Engineer: The target is a TnsA endonuclease N-terminal domain-containing protein from Endozoicomonas montiporae, possibly just one domain, and the binder is a nanobody.

Target: MGMHLATESPNEFNFAEFLEADSRVRGFISQPQTITYDLYQIGHQYTADFLVDFYIFKPTFYEIKPKGFEMSEEEEDKFYEIEKTFNDMDFNFILVTGDYIEKGLV

Starting nanobody: EVQLLESGGGLVQPGGSLRLSCAASGRTKLLKNYGWFRQAPGKGREFVATILVNDGIAYYGDSVKGRFTISRDNSKNTAYLQMNSLRAEDTAVYYCAAVRPYPFGATRPEQYAYWGQGTQVTVSS

Structure prediction before any mutation:
Amino acid sequence: MGMHLATESPNEFNFAEFLEADSRVRGFISQPQTITYDLYQIGHQYTADFLVDFYIFKPTFYEIKPKGFEMSEEEEDKFYEIEKTFNDMDFNFILVTGDYIEKGLV
Amino acid sequence: EVQLLESGGGLVQPGGSLRLSCAASGRTKLLKNYGWFRQAPGKGREFVATILVNDGIAYYGDSVKGRFTISRDNSKNTAYLQMNSLRAEDTAVYYCAAVRPYPFGATRPEQYAYWGQGTQVTVSS
Repeated sequence: MGMHLATESPNEFNFAEFLEADSRVRGFISQPQTITYDLYQIGHQYTADFLVDFYIFKPTFYEIKPKGFEMSEEEEDKFYEIEKTFNDMDFNFILVTGDYIEKGLV
Repeated sequence: EVQLLESGGGLVQPGGSLRLSCAASGRTKLLKNYGWFRQAPGKGREFVATILVNDGIAYYGDSVKGRFTISRDNSKNTAYLQMNSLRAEDTAVYYCAAVRPYPFGATRPEQYAYWGQGTQVTVSS
């Protein structure tokens, strides 16, 4: 029996089920630690949807977005700064949309 | 939107080398994987190589391991495929692809959201 997580959407539930089945995944948690990042010289807090621990890859933080999600320029800048913040701590950051999860393309 | 433009294809003798480039433009900040695929006439697209932007970890198809090297320059949003020891069976149209996959490896064409127009590589004596 795999770990049961409180998820906020069907896409997050589907992603968690995929992680449970993947042999490369050592473990994962939902709602991992909050970080701070700067956007336009203003400090912000951010919490990813998942932190995934792998046997051979860097620990990776995931943001799950709904199918058809479209990013504004400000959102693009936001997630770019978030990614840089995680990369500076030697973590990966990946944003995944629901259409990829639904098709099993993750 | 992201556009990919391949270059560097051409005609080369067996045993020769070519270097393909794939320049990404548009909304490139969050691209996470570059891949190379190839398609010979009458065949499906064959996985050649993929590279994880953040880790620099690369995966190769069995037919090209040891001969081809994928790399990327994140400051230029460009991926490269160095092809050495070329053989007649490497003749194909080579396609660059890009996407935001997680690190389980993106070896299937369906995993890629953006595709270039292709560049012809012909290996013949």

Where is the site?

Analyst: With both chains numbered sequentially, it spans a target helix carrying E76, D77, F79, Y80 and E83, a strand around I94 and L95, helical Y100, and loop residues including M71 and L105. All structures and binding effects here are computed and would need testing in the laboratory.

Engineer: What does the nanobody mutant P101->K/F104->I do?

Analyst: It is predicted to be tolerated, without gain, so the starting sequence remains the working design. In CDR3, proline grazes target I94, whereas lysine lies against L95. Isoleucine keeps phenylalanine's contact with target F54, adds F57 and I94, and hydrogen-bonds through its backbone to R24. Extra contacts need not mean a better design.

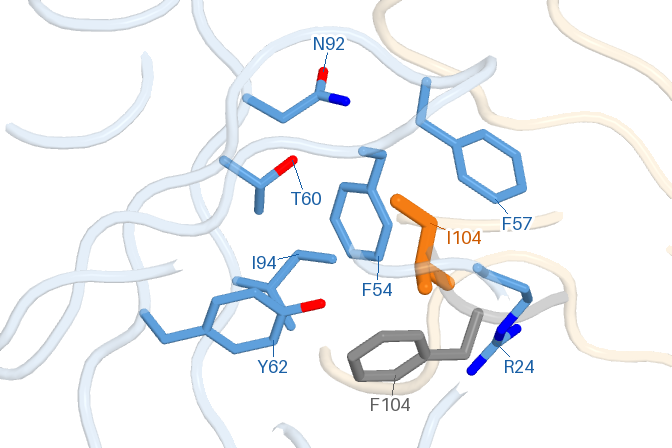
F104->I near target R24, F54, F57 and I94, with the old side chain gray, the new one orange and target residues blue. In every panel, a dashed line is a polar contact in that particular model; the discussion ignores those that don't recur across predictions.

Engineer: And L30->Y, in CDR1?

Analyst: The modelled interface deteriorates. Leucine nestles against target M71, E76, F79 and Y80, while the mutant has no dependable pose. A rigid ring with a hydroxyl may fit this largely nonpolar spot poorly.

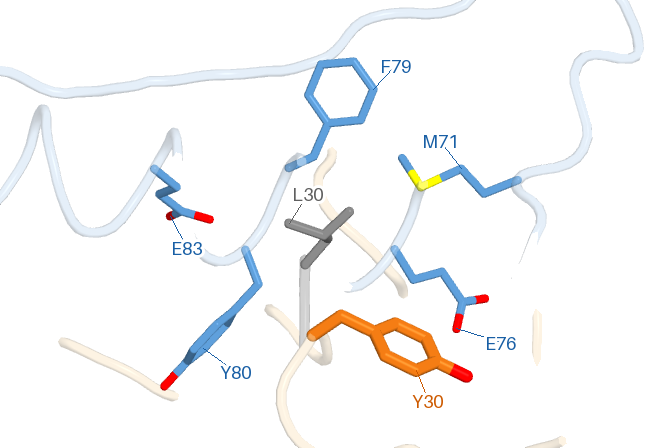
L30->Y beside target M71, E76, F79 and Y80.

Engineer: How does N54->I/Y102->F fare?

Analyst: The pair is predicted to be harmless but no better, and is not kept. In CDR2, asparagine's hydrogen bond to target E83 gives way to isoleucine touching N87. Tyrosine contacts target Y62 and hydrogen-bonds to the V106 backbone; phenylalanine only brushes I94. Binder Q111 also loses its bond to target L105. These contacts may be dispensable, or their loss offset.

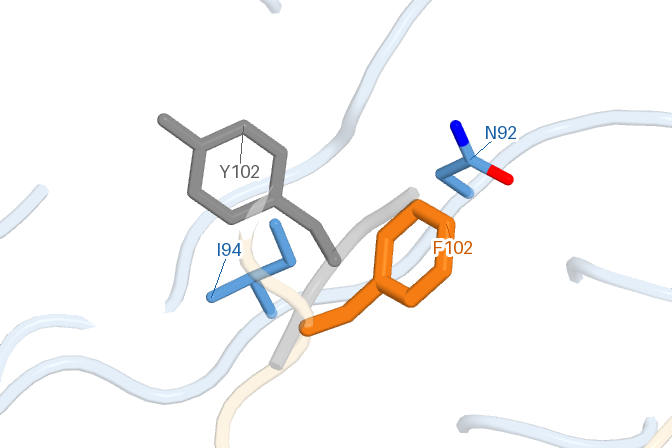
Y102->F near target N92 and I94.

Engineer: What about L30->V/Y102->H?

Analyst: Predicted affinity falls. Valine shortens the side chain facing target M71 and F79, and histidine puts a smaller, polar ring where tyrosine meets Y62 and V106. The mutant cannot be placed reliably, and either mutation could be responsible.

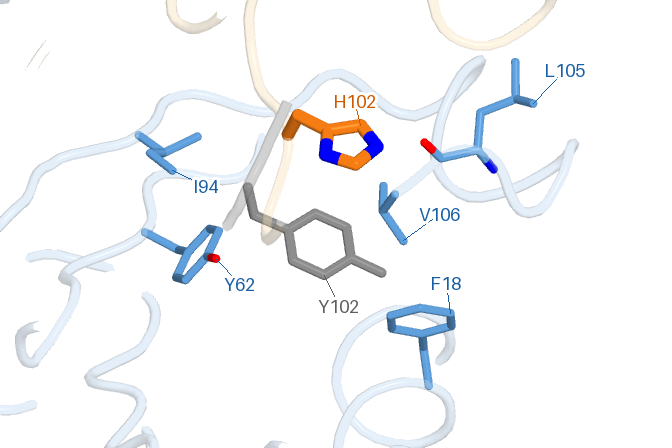
Y102->H near target Y62, I94, L105 and V106.

Engineer: And N54->Y/Q111->F?

Analyst: That is predicted to be damaging, and its pose is uncertain. Aromatic rings replace the amides that hydrogen-bond to target E83 and the L105 backbone. Both bonds vanish harmlessly in N54->I/Y102->F, so ring bulk may be part of the trouble.

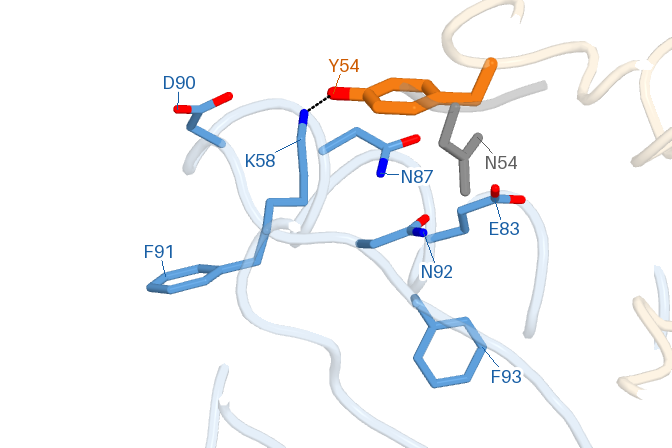
N54->Y near target E83, N87 and N92.

Engineer: What happens with P101->V/Y102->L?

Analyst: The modelled interface improves, and this becomes the working design. Valine rests against target L95 and Y100, where proline only skims I94. Leucine gives up tyrosine's contacts with Y62 and V106 for light ones with I94, L95 and Y100. Nonpolar contact around L95 and Y100 plausibly helps, though the mutations cannot be credited separately.

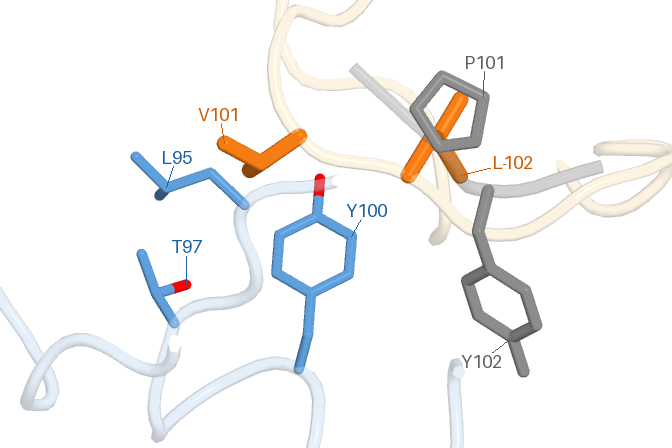
P101->V/Y102->L with target L95, T97 and Y100.

Engineer: On that background, what does Q111->R do?

Analyst: Predicted affinity falls sharply, and no convincing pose emerges. This CDR3 glutamine lies against target L105 and hydrogen-bonds to its backbone, while its own backbone bonds to Y100. Arginine is longer and charged, and probably cannot sit the same way.

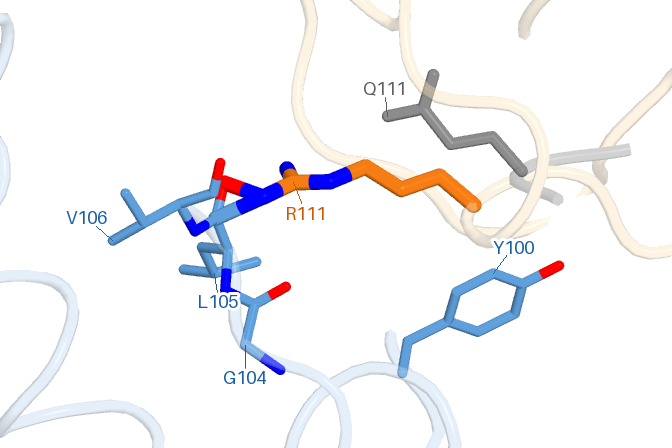
Q111->R beside target Y100, G104, L105 and V106.

Engineer: How about L30->A/K32->Y?

Analyst: It is predicted to be very harmful. Alanine removes most of the side chain facing target M71 and F79. Tyrosine cannot reproduce lysine's salt bridge with E83, and may also disturb its hydrogen bond to the F93 backbone. Without a trustworthy pose, the cause stays open.

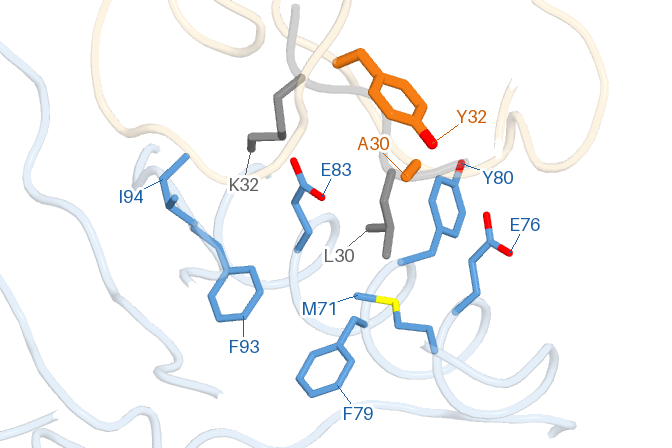
L30->A/K32->Y near target M71, F79, E83 and F93.

Engineer: And V99->P, in CDR3?

Analyst: This is expected to reduce affinity greatly, with the pose left unresolved. Valine only grazes target Y100, so lost contact explains little. Proline restricts the backbone and lacks an amide hydrogen, which may distort the base of the loop.

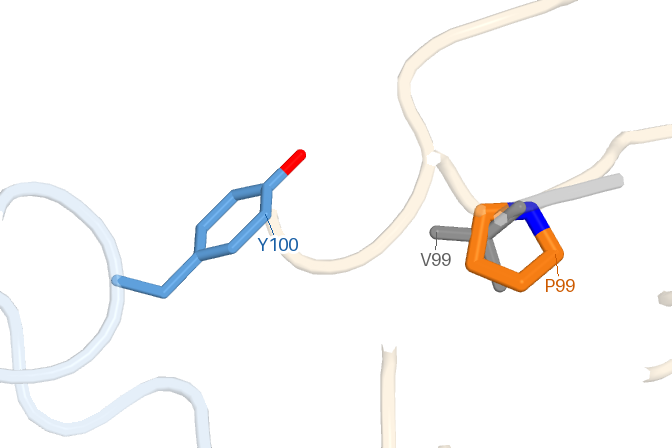
V99->P near target Y100.

Engineer: What comes of R27->N/L30->Y?

Analyst: The modelled interface deteriorates badly, leaving no credible pose. In CDR1, arginine hydrogen-bonds to the target's M71 backbone and forms a salt bridge with E76, which short, neutral asparagine cannot match. Tyrosine already fares poorly alone in the starting sequence, so arginine's contribution is unclear.

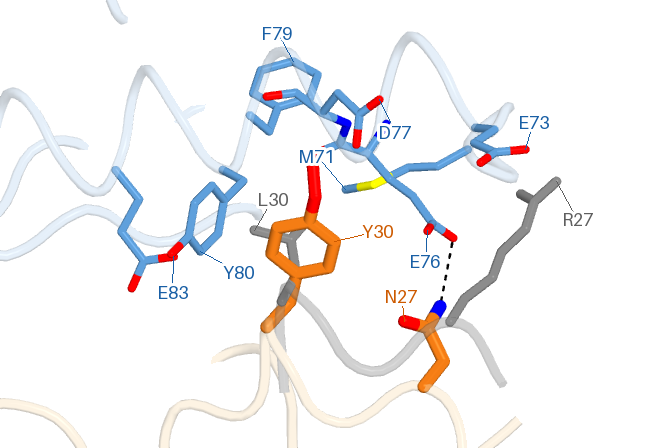
R27->N/L30->Y near target M71, E73, E76 and F79.

Engineer: What about V99->L/A113->I?

Analyst: Predicted affinity falls. Leucine, like valine, just brushes target Y100, while isoleucine, also in CDR3, makes fuller contact with that ring than alanine does. The contacts do not explain the decline.

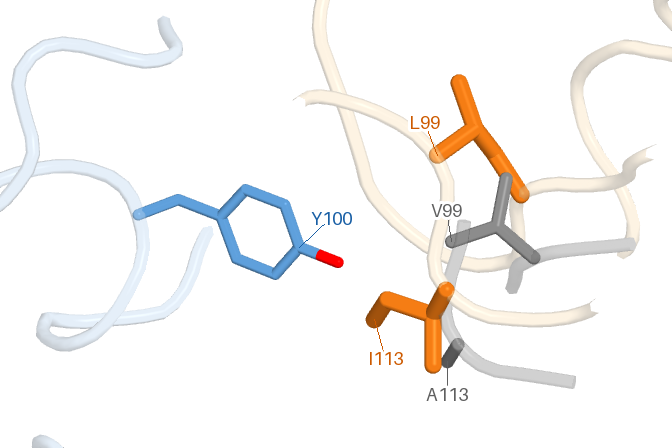
V99->L/A113->I beside target Y100.

Engineer: And K29->I/L30->Q?

Analyst: The pair is predicted to be harmful, and its placement is doubtful. Lysine lies along target E76 and Y80 and pairs with acidic D77. Isoleucine removes that charge, while glutamine brings a polar amide to leucine's spot by M71 and F79. Either could matter.

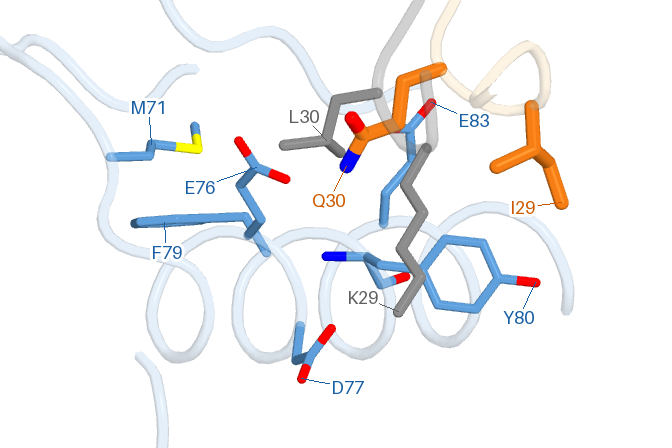
K29->I/L30->Q near target M71, E76, D77, F79 and Y80.

Engineer: What does L30->V do alone?

Analyst: It is expected to reduce affinity severely, and the mutant has no reliable pose. Valine is nonpolar too, but shorter and branched nearer the backbone. Together with the tyrosine result, this suggests that leucine's shape matters against target M71, E76, F79 and Y80.

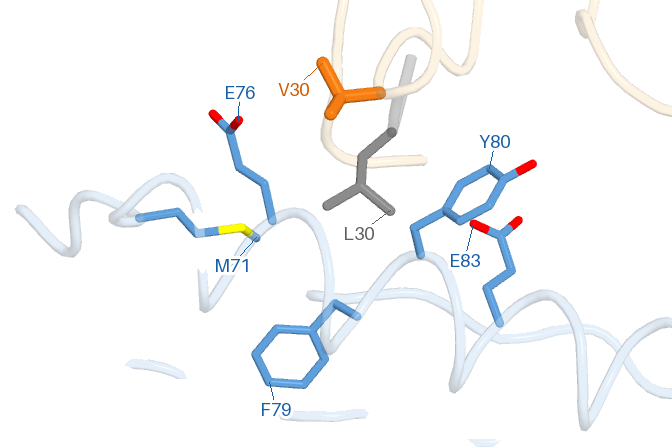
L30->V beside target M71, E76, F79 and Y80.

Engineer: How does V101->F/L102->V turn out?

Analyst: Predicted affinity rises, making it the working design. Phenylalanine keeps valine's contacts with target L95 and Y100 and extends to V96 and T97. At 102, valine settles against Y100, replacing leucine's glancing contacts. The pair probably covers this patch better. Elsewhere, binder R27 gains target E73, while binder L30 and E110 lose close contact with Y80 and L105, respectively.

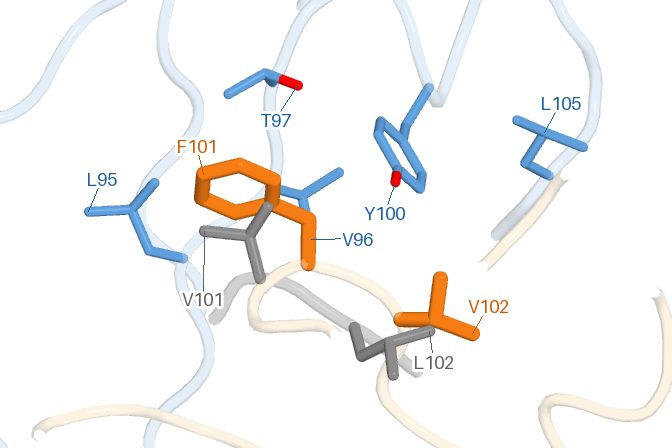
V101->F/L102->V with target L95, V96, T97 and Y100.

Engineer: And L30->G/E110->F?

Analyst: That is predicted to be highly damaging, with no clear pose. Glycine removes the side chain now meeting target M71, E76, F79 and E83. CDR3's E110 only skims target L105, so the lost leucine is the likelier cause, though phenylalanine may contribute.

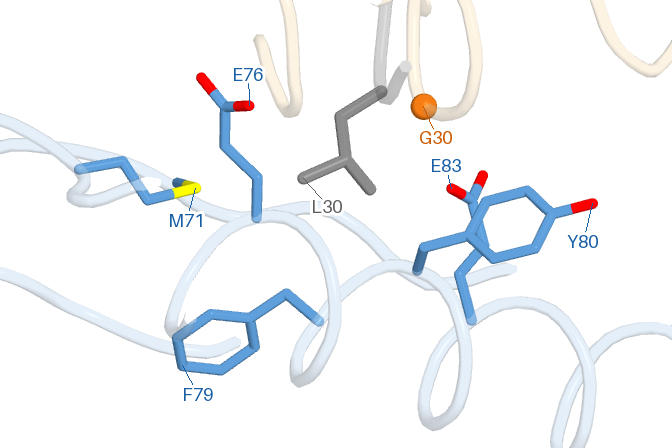
L30->G near target M71, E76, F79 and E83.

Engineer: What about R100->Q, in CDR3?

Analyst: It is predicted to be advantageous and is carried forward. Arginine lightly touches target M71, E76 and L95; glutamine lightly touches M71, I94 and L95. Binder T28 gains a backbone hydrogen bond to target E76, while binder L30 loses E76 and K32 loses its bond to F93. A smaller, neutral residue may suit these mostly nonpolar neighbours, but the contacts give no clear explanation.

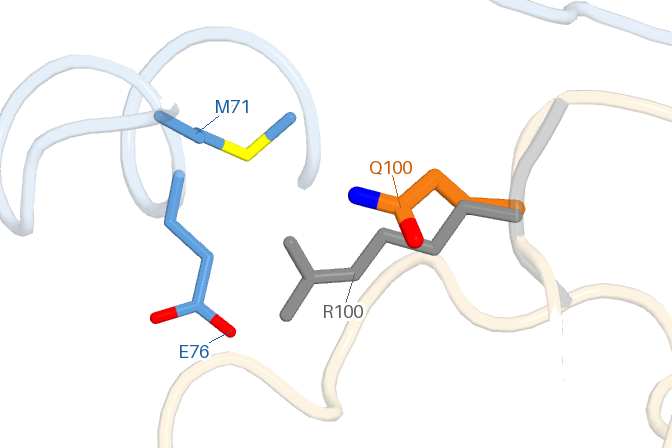
R100->Q near target M71 and E76.

Engineer: Which design is best overall?

Analyst: That one, carrying R100->Q/P101->F/Y102->V relative to the start. Its predicted affinity is far higher, though the modelled interface is only moderately confident.

Final nanobody: EVQLLESGGGLVQPGGSLRLSCAASGRTKLLKNYGWFRQAPGKGREFVATILVNDGIAYYGDSVKGRFTISRDNSKNTAYLQMNSLRAEDTAVYYCAAVQFVPFGATRPEQYAYWGQGTQVTVSS

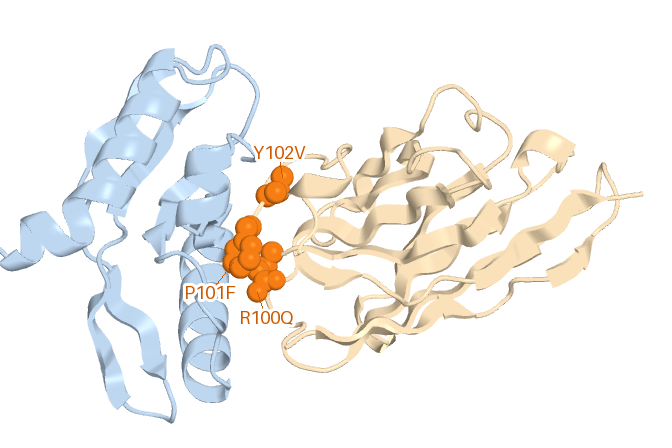
The final complex, with the target pale blue, the nanobody pale orange and side chains differing from the start as orange spheres.

Engineer: So what does this target want from a binder?

Analyst: In CDR1, the predictions favor leucine at 30 against target M71 and F79. Basic R27, K29 and K32 complement the helix's acidic E76, D77 and E83, although none is mutated alone. In CDR3, they favor neutral glutamine at 100, phenylalanine at 101 paired with valine at 102 over the target's L95 and Y100 patch, and glutamine at 111 against the L105 backbone. Binder position 104 appears to accept phenylalanine or isoleucine beside target F54. The predictions argue against shrinking or enlarging L30, proline at 99, arginine at 111, and enlarging 99 and 113 together.